Researcher: The target is peptide methionine sulfoxide reductase MsrB, with this sequence: MHKGGLQLAQNKIEKSEEEWKKILTPEQYHVLRQKGTEKPFSGNLYYNKEKGVYTCAACGQELFSSDTKFESGTGWPSFYDAISSDKVRLKEDNSYFMHRIEVVCSRCGSHLGHVFEDGPVPTGKRYCINSVSLGFEKEEEAEREEK

The starting minibinder is: QEEEEEEEEEEEEMREIVEGLTFEEMAEPLYDGLWSIPDPARIVKKLEEMKEAESLEEKVRKLREILRENPPLKGAFKALRELLEKKKREKRRQ

The predicted pose of the binder on its target:
């Protein structure tokens, strides 16, 4: 089920890029596997206000909770924290003469977006994530009421 | 005088980029640059206006405005120069 952050290799998913192309749409493959960036304001999940969990579109790992989502005005889904620190991996990204921190799915290595230090309390962080990199599992109201 | 030469050189580079890259190739690095900009919607609109412009000269003028008004996009512009040079090298090897 869950694993400690020190044992990430046990739950890694490895597929060939050819296998990924069969599973992902062309747009998903471009963003998740080739580090593309979706056009701002084009993704459906930017506007999503429903409660639930955002997952990696490639492998299904839970990444962000709706509880940490905030309206940033940037045109990309924004979160002030990951659902758990071991679900994402942060990498220095010096491409294009910019010094940024890339966010990848810790399970499959897919590109999600970047994290910045201009976010809101409590963390001060803004995880700026491509909508195309995410799936969404809605929290059903009937399920909550049943407990 | 030196500034005039640098501006002419930058203008030529912008022209080469607009001629040598598709809009999609230009747009993606510029979209990447917007992650840190306070009002990305305005810049996205200007990029769409550049896409729809009828002439090379108008496209170049709009790109120049975007870059001069938004200094954080300097890195994206350098990336476009490198992409163009990579495409030129690939053509020479054919």
């Amino acid at each position: 089920m869950h694993k400690g952050g020190l044992q990430l290799a046990q739950n890694k998913i490895e597929k060939s890029e050819e296998e990924w192309k069969k599973i992902l749409t062309p747009e998903q493959y471009h963003v998740l596997r080739q580090k593309g960036t979706e056009k701002p304001f084009s993704g459906n999940l930017y506007y999503n206000k429903e409660k639930g969990v955002y997952t990696c579109a490639a492998c299904g790992q839970e990444l962000f909770s709706s509880d940490t989502k905030f309206e940033s005005g940037t045109g990309w889904p924004s979160f002030y924290d990951a659902i758990s620190s071991d679900k994402v991996r942060l990498k220095e990204d010096n491409s294009y003469f910019m010094h940024r921190i890339e966010v990848v799915c810790s399970r499959c290595g897919s590109h999600l977006g970047h994290v910045f230090e201009d976010g809101p309390v409590p963390t001060g962080k803004r995880y700026c994530i491509n909508s195309v990199s995410l799936g969404f599992e809605k929290e059903e109201e009937a399920e909550r009421e049943e407990k | 005088q030196e500034e005039e030469e640098e501006e002419e050189e930058e203008e030529e580079e912008m022209r080469e980029i607009v001629e040598g890259l598709t809009f999609e190739e230009m747009a993606e690095p510029l979209y990447d640059g917007l992650w840190s900009i306070p009002d990305p919607a305005r810049i996205v609109k200007k990029l769409e206006e550049m896409k729809e412009a009828e002439s090379l000269e108008e496209k170049v003028r709009k790109l120049r405005e975007i870059l001069r008004e938004n200094p954080p996009l300097k890195g994206a512009f350098k990336a476009l120069r490198e992409l163009l040079e990579k495409k030129k090298r690939e053509k020479r090897r054919q």

Modeller: All the structures and outcomes here are computed predictions, untested by experiment.

Researcher: The first round changes the binder's L34->W. What happens?

Modeller: That is predicted to weaken binding. L34, in the binder's second helix, rests against the target's W76. With tryptophan there, the binder has no reliable placement on the target. The larger, rigid ring may be hard to fit beside W76. The starting design remains our reference.

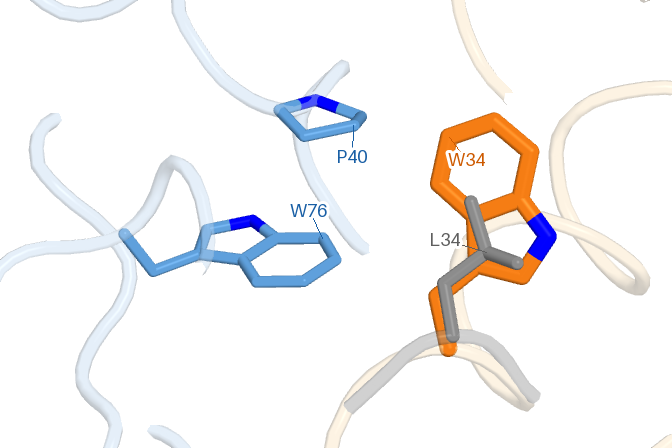
L34->W near the target's P40 and W76, with the old side chain in gray, the new one in orange and target residues in blue. Dashes in these pictures mark polar contacts in a single prediction; the text counts only contacts that most of the models share.

Researcher: What about L34->V + E48->W?

Modeller: Predicted binding is greatly reduced, and the complex is too uncertain to show new contacts. Valine has less reach toward W76, while tryptophan in the third helix cannot keep E48's salt bridge to the target's K39. Either could be responsible, and neither is kept.

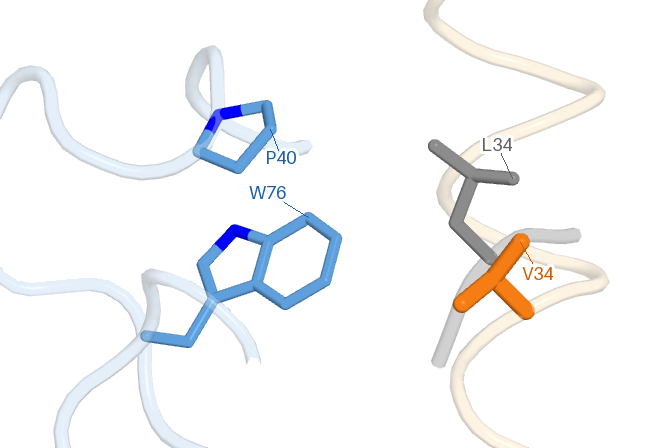
L34->V with the target's P40 and W76.

Researcher: And E82->L, in the fifth helix?

Modeller: Predicted binding is essentially unchanged. Leucine lies against the target's F97, as glutamate does. A hydrophobic side chain seems a natural partner for that ring, but it brings no evident gain, so the reference keeps E82.

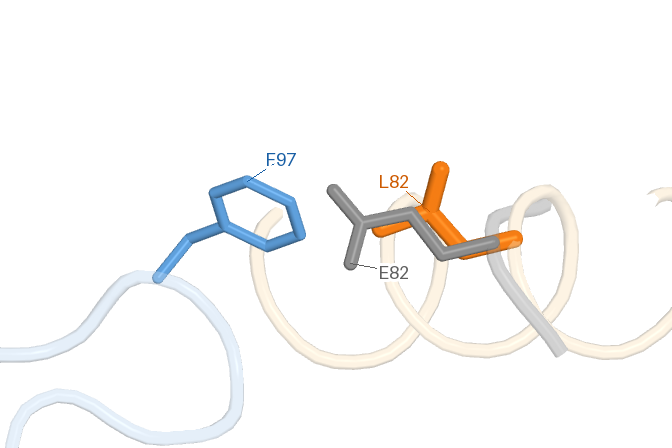
E82->L beside the target's F97.

Researcher: How does D32->P + E82->K fare?

Modeller: The pair is expected to hurt badly, leaving no trustworthy bound arrangement. The binder's D32 hydrogen-bonds to the target's T37 and, through its backbone, to R100. Proline has no polar side chain and can distort a helix, which makes it the likelier cause, though this round cannot separate it from the charge reversal beside F97.

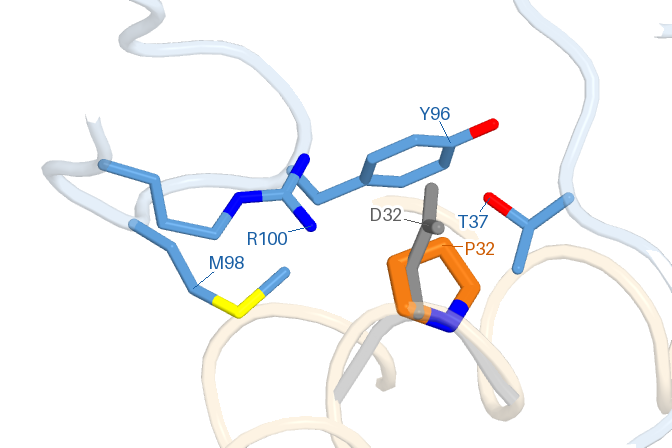
D32->P among the target's T37, Y96, M98 and R100.

Researcher: Next is W35->M + G75->N.

Modeller: Together they are predicted to strengthen binding, and this becomes the reference. W35, in the second helix, touches the target's T37, W76, G113, H114, F116, C128 and N130. Methionine keeps T37, W76, F116 and C128, plus the backbone hydrogen bond to R126. Its flexible chain may suit the pocket of an enzyme that acts on oxidized methionine. In the fifth helix, G75 only grazes the target's Y96 and F97, whereas asparagine hydrogen-bonds to the F97 backbone and contacts F97 and M98. Either change, or both, could explain the gain.

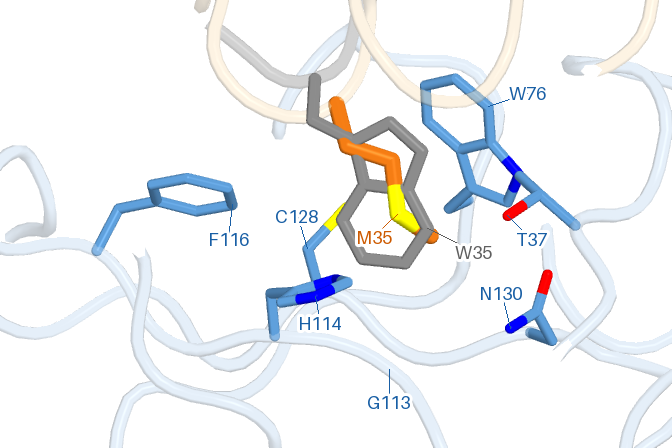
W35->M surrounded by the target's T37, W76, G113, H114, F116, C128 and N130.

Researcher: From there, what does Y31->E + D32->S do?

Modeller: It reduces predicted binding, so the reference stands. The binder's Y31 lies across the target's K39 and P40, but glutamate touches only P40. Serine at 32 hydrogen-bonds to R100 but gives up the salt bridge there and the contact with T37. The binder's E28 also loses packing against H30, G36 and T37, and its K51 comes near the like-charged K39 of the target. The cost may be spread across these effects.

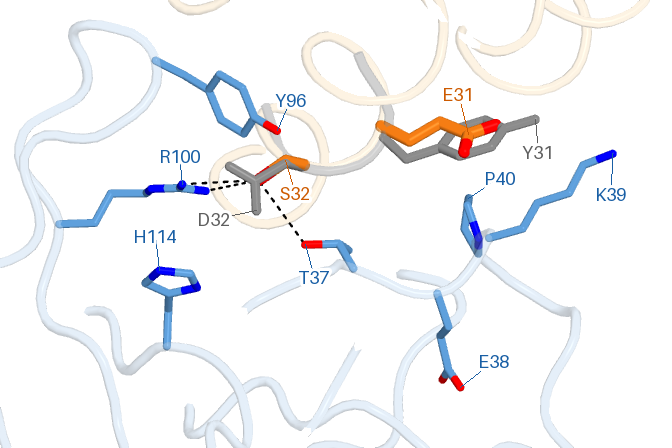
Y31->E + D32->S with the target's T37, E38, K39, P40, Y96, R100 and H114.

Researcher: And E28->L on its own?

Modeller: Predicted binding drops sharply. E28, in the second helix, hydrogen-bonds to the target's H30 and the backbone of T37, and sits against G36. Leucine cannot make those bonds and merely brushes H30. I infer that this spot needs a hydrogen-bond acceptor, so E28 stays.

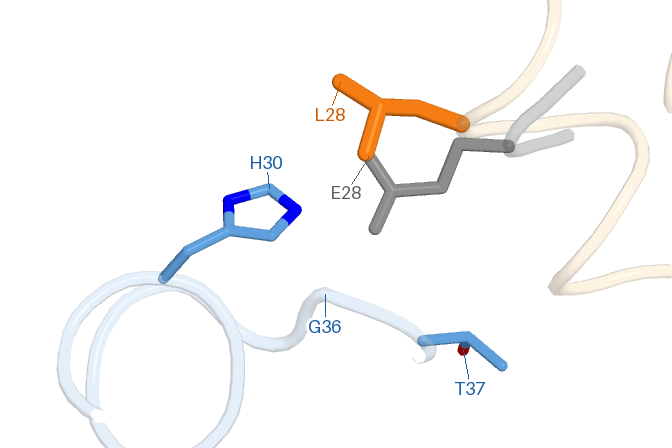
E28->L near the target's H30, G36 and T37.

Researcher: What comes of P40->S + E82->N on the binder?

Modeller: Predicted binding stays about level. The binder's P40, in the third helix, leans on the target's T74. Serine instead makes hydrogen bonds to the backbone of G73 and T74, while the shorter asparagine at 82 scarcely reaches F97. New hydrogen bonds may offer little when those groups can already bond to water. The reference is unchanged.

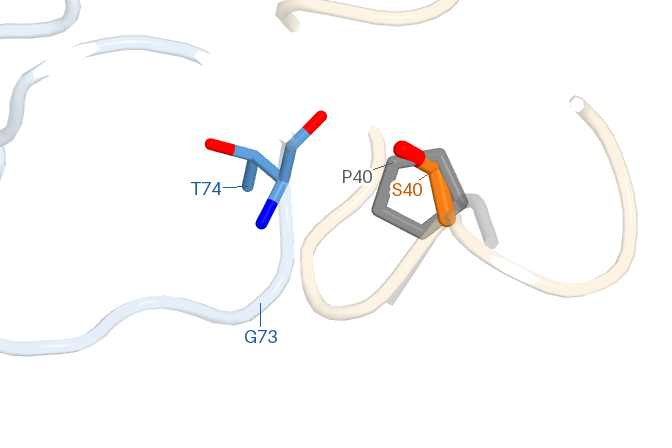
The binder's P40->S beside the target's G73 and T74.

Researcher: What about E82->K by itself?

Modeller: It makes no real difference to predicted binding and is not adopted. Lysine has no lasting contact with the target, so touching F97 from here appears dispensable. That points to D32->P as the source of the earlier loss, although the reference has since changed.

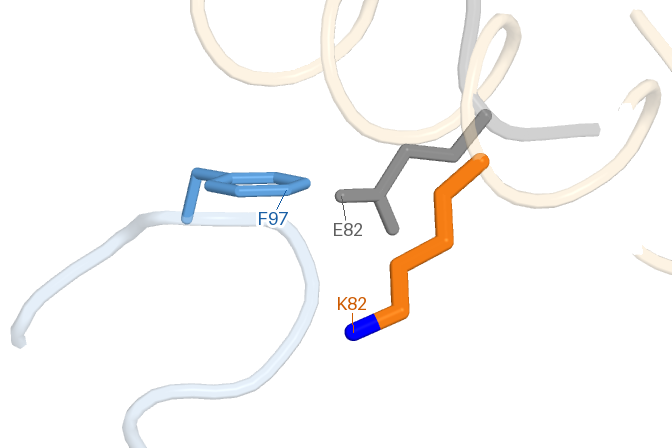
E82->K with the target's F97.

Researcher: Then P29->A + V44->I?

Modeller: That combination is expected to hurt. Alanine at 29, in the second helix, keeps proline's contact with the target's Y96. Isoleucine at 44, in the third, touches the target's F41 as well as its P40, but the binder's A41 loses F41. Extra bulk may displace that neighbour, or proline's rigidity may matter. We keep P29 and V44.

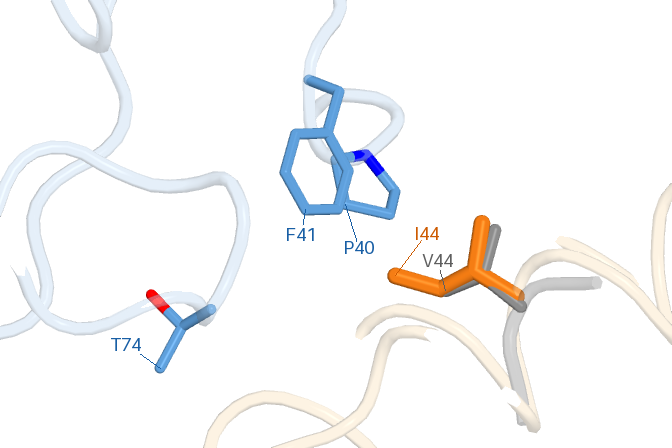
V44->I near the target's P40, F41 and T74.

Researcher: How does M35->P turn out?

Modeller: It is predicted to weaken binding severely. Proline retains the target's W76, F116 and C128 and the backbone bond to R126, and loses T37. That modest difference hardly explains so large an effect. Its short ring probably fills the pocket poorly and may strain the helix, so M35 stays.

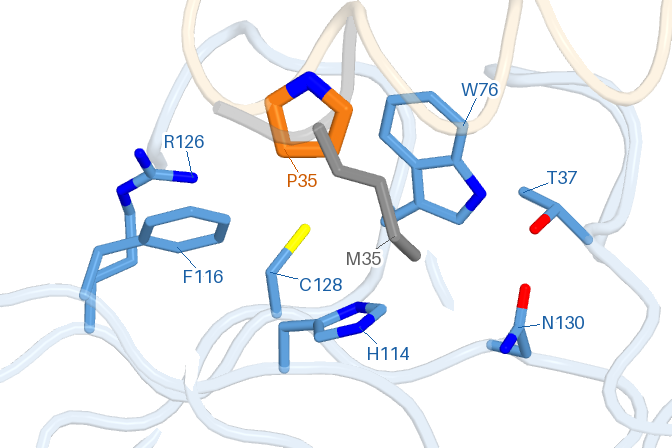
M35->P among the target's T37, W76, H114, F116, R126, C128 and N130.

Researcher: And D32->T?

Modeller: Predicted binding is improved, making this the new reference. Threonine keeps the hydrogen bond to the target's T37, the contact with Y96 and the backbone bond to R100. It trades the R100 salt bridge for a hydrogen bond and close packing. The binder's E28 and Y31 gain contacts with T37, though E28 leaves H30. A negative charge seems unnecessary here. Threonine's methyl group may provide a fit that serine lacks, but serine only appears together with Y31->E.

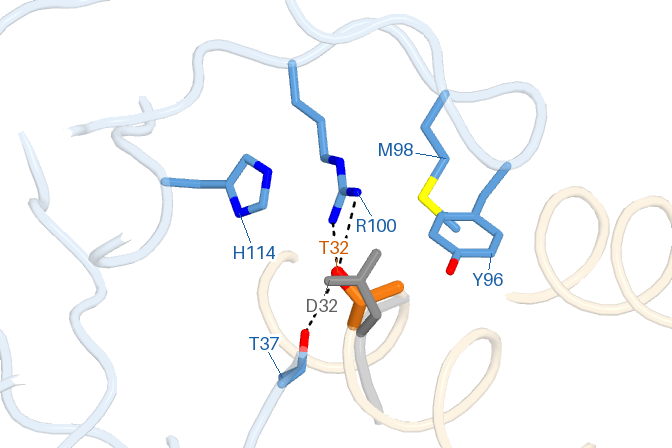
D32->T with the target's T37, Y96, M98, R100 and H114.

Researcher: What is the effect of E28->K + L34->I?

Modeller: A large loss in predicted binding, with no dependable position for the binder. Lysine cannot accept the hydrogen bonds that E28 makes with the target's T37, which fits the leucine result at 28. Isoleucine branches near the backbone and may meet W76 less well than leucine. Their shares are unknown, and both are dropped.

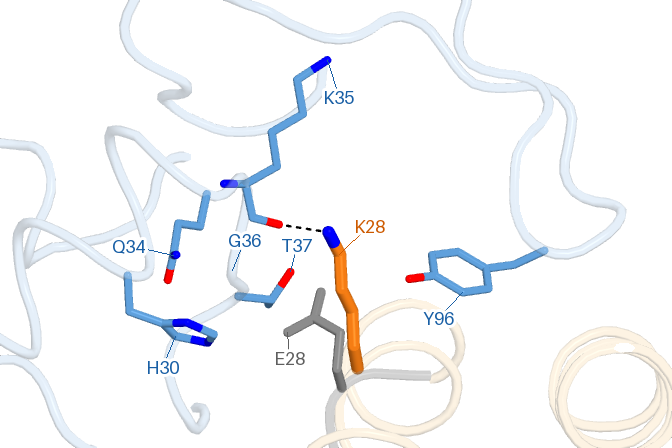
E28->K near the target's H30, Q34, K35, G36, T37 and Y96.

Researcher: What about L34->M?

Modeller: This one is expected to help, and it joins the reference. Methionine contacts the target's W76, as leucine does. The binder's E28 regains H30 and its P40 meets the target's F41, while E28 and Y31 lose some contact with T37. Those trades do not clearly explain the gain. A flexible, unbranched chain may settle against W76 more easily than the bulky or branched alternatives.

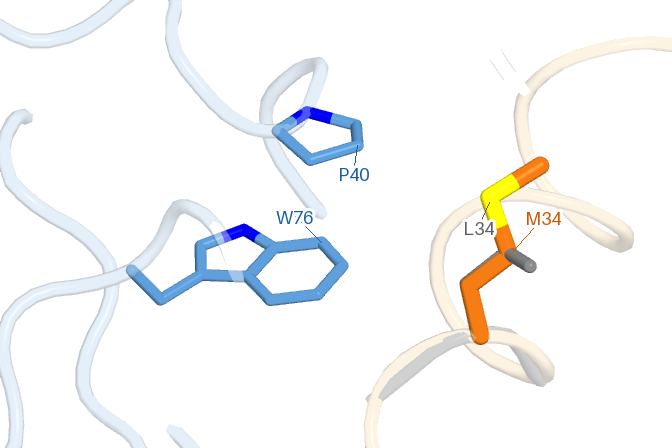
L34->M beside the target's P40 and W76.

Researcher: How does N75->D compare?

Modeller: Predicted binding is much the same. Aspartate still touches the target's F97 and M98, but lacks the amide donor and loses the hydrogen bond to the F97 backbone. That bond therefore seems to contribute little. The reference keeps N75.

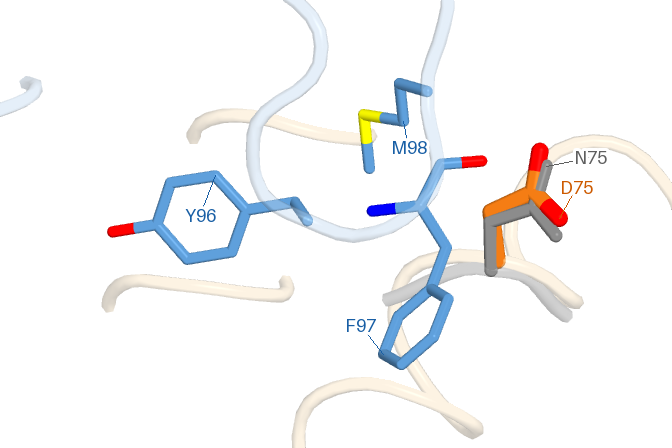
N75->D with the target's Y96, F97 and M98.

Researcher: And K78->R?

Modeller: There is no appreciable shift in predicted binding. Both side chains are long and positive, and both lie along the target's F97 from the fifth helix. Arginine finds no new partner, and K78 stays.

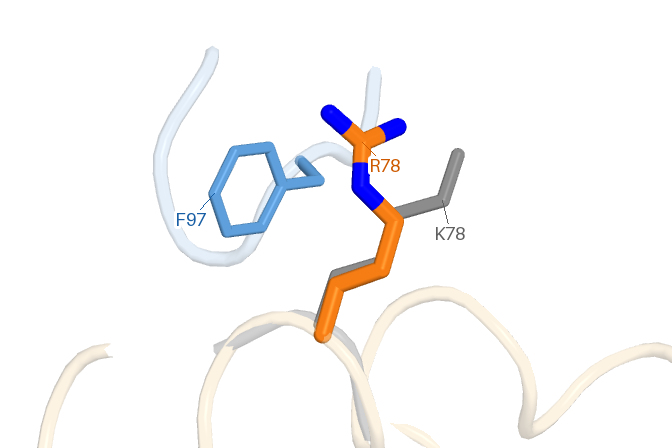
K78->R beside the target's F97.

Researcher: What does A79->H do?

Modeller: It leaves predicted binding about where it is. Histidine touches the target's Y96 and F97, as alanine does, while the binder's N75 loses its hydrogen bond to F97. There appears to be room for a ring but no net benefit, so we retain alanine.

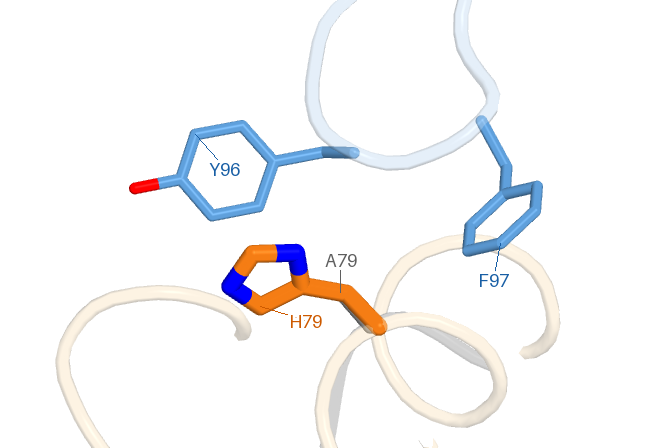
A79->H near the target's Y96 and F97.

Researcher: And P29->D + A41->P?

Modeller: These are predicted to weaken binding substantially. Aspartate adds a hydrogen bond to the target's Y96, proline at 41 still touches the target's F41, and the binder's S36 reaches F116. However, the binder's E28 loses G36, its P40 loses F41, and N75 loses its bond to F97. Consecutive prolines at 40 and 41 might shift the third helix, or removing P29 might unsettle the second. Neither change is kept.

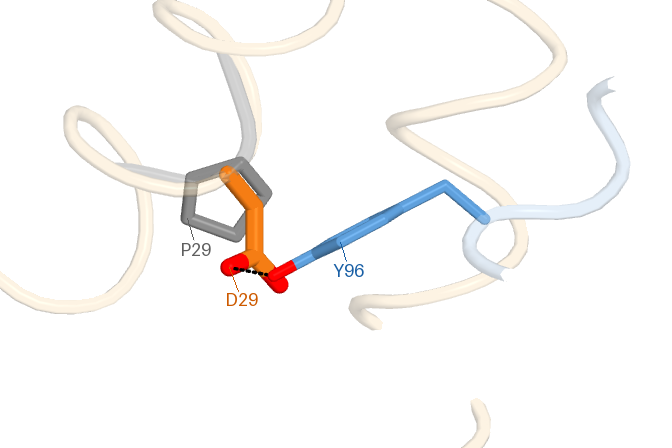
P29->D beside the target's Y96.

Researcher: Which design comes out best overall?

Modeller: The one carrying D32->T + L34->M + W35->M + G75->N. Its predicted binding is far better than the starting design's, and its interface is modelled with confidence.

Its sequence is: QEEEEEEEEEEEEMREIVEGLTFEEMAEPLYTGMMSIPDPARIVKKLEEMKEAESLEEKVRKLREILRENPPLKNAFKALRELLEKKKREKRRQ

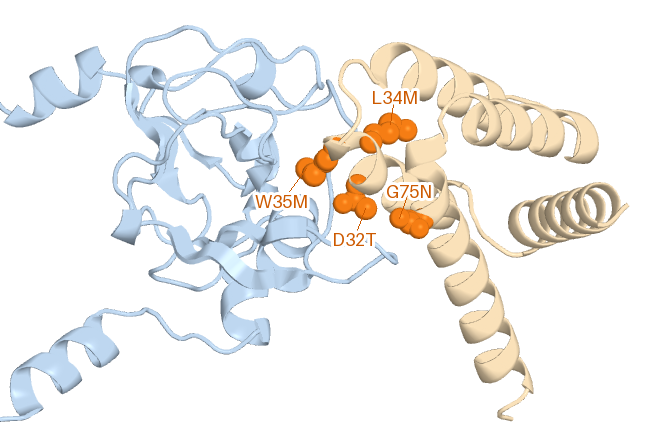
The whole final complex, with the target in pale blue, the binder in pale orange and the side chains that differ from the start as orange spheres.

Researcher: So what does this target want from a binder?

Modeller: The predictions favor an interface centred on the binder's second helix. Position 28 suits glutamate, accepting hydrogen bonds from the target's H30 and T37. Position 32 suits threonine, small and polar between T37 and R100. Flexible methionines do well at 34, against W76, and at 35, in the pocket lined by T37, W76, F116 and C128, although the gain at 35 is inseparable from asparagine at 75.

Around that core, the predictions support keeping the binder's P29, Y31, A41, V44 and E48, which meet the target's Y96 and its loop from K39 to F41, though the evidence comes only from paired changes. The fifth helix, facing F97, is more tolerant: 75 takes asparagine or aspartate, 78 either lysine or arginine, 79 alanine or histidine, and 82 charged, polar or hydrophobic residues.

They argue against leucine at 28, tryptophan at 34 and proline at 35. Less directly, they also disfavor lysine at 28, valine or isoleucine at 34, and proline at 32 or 41.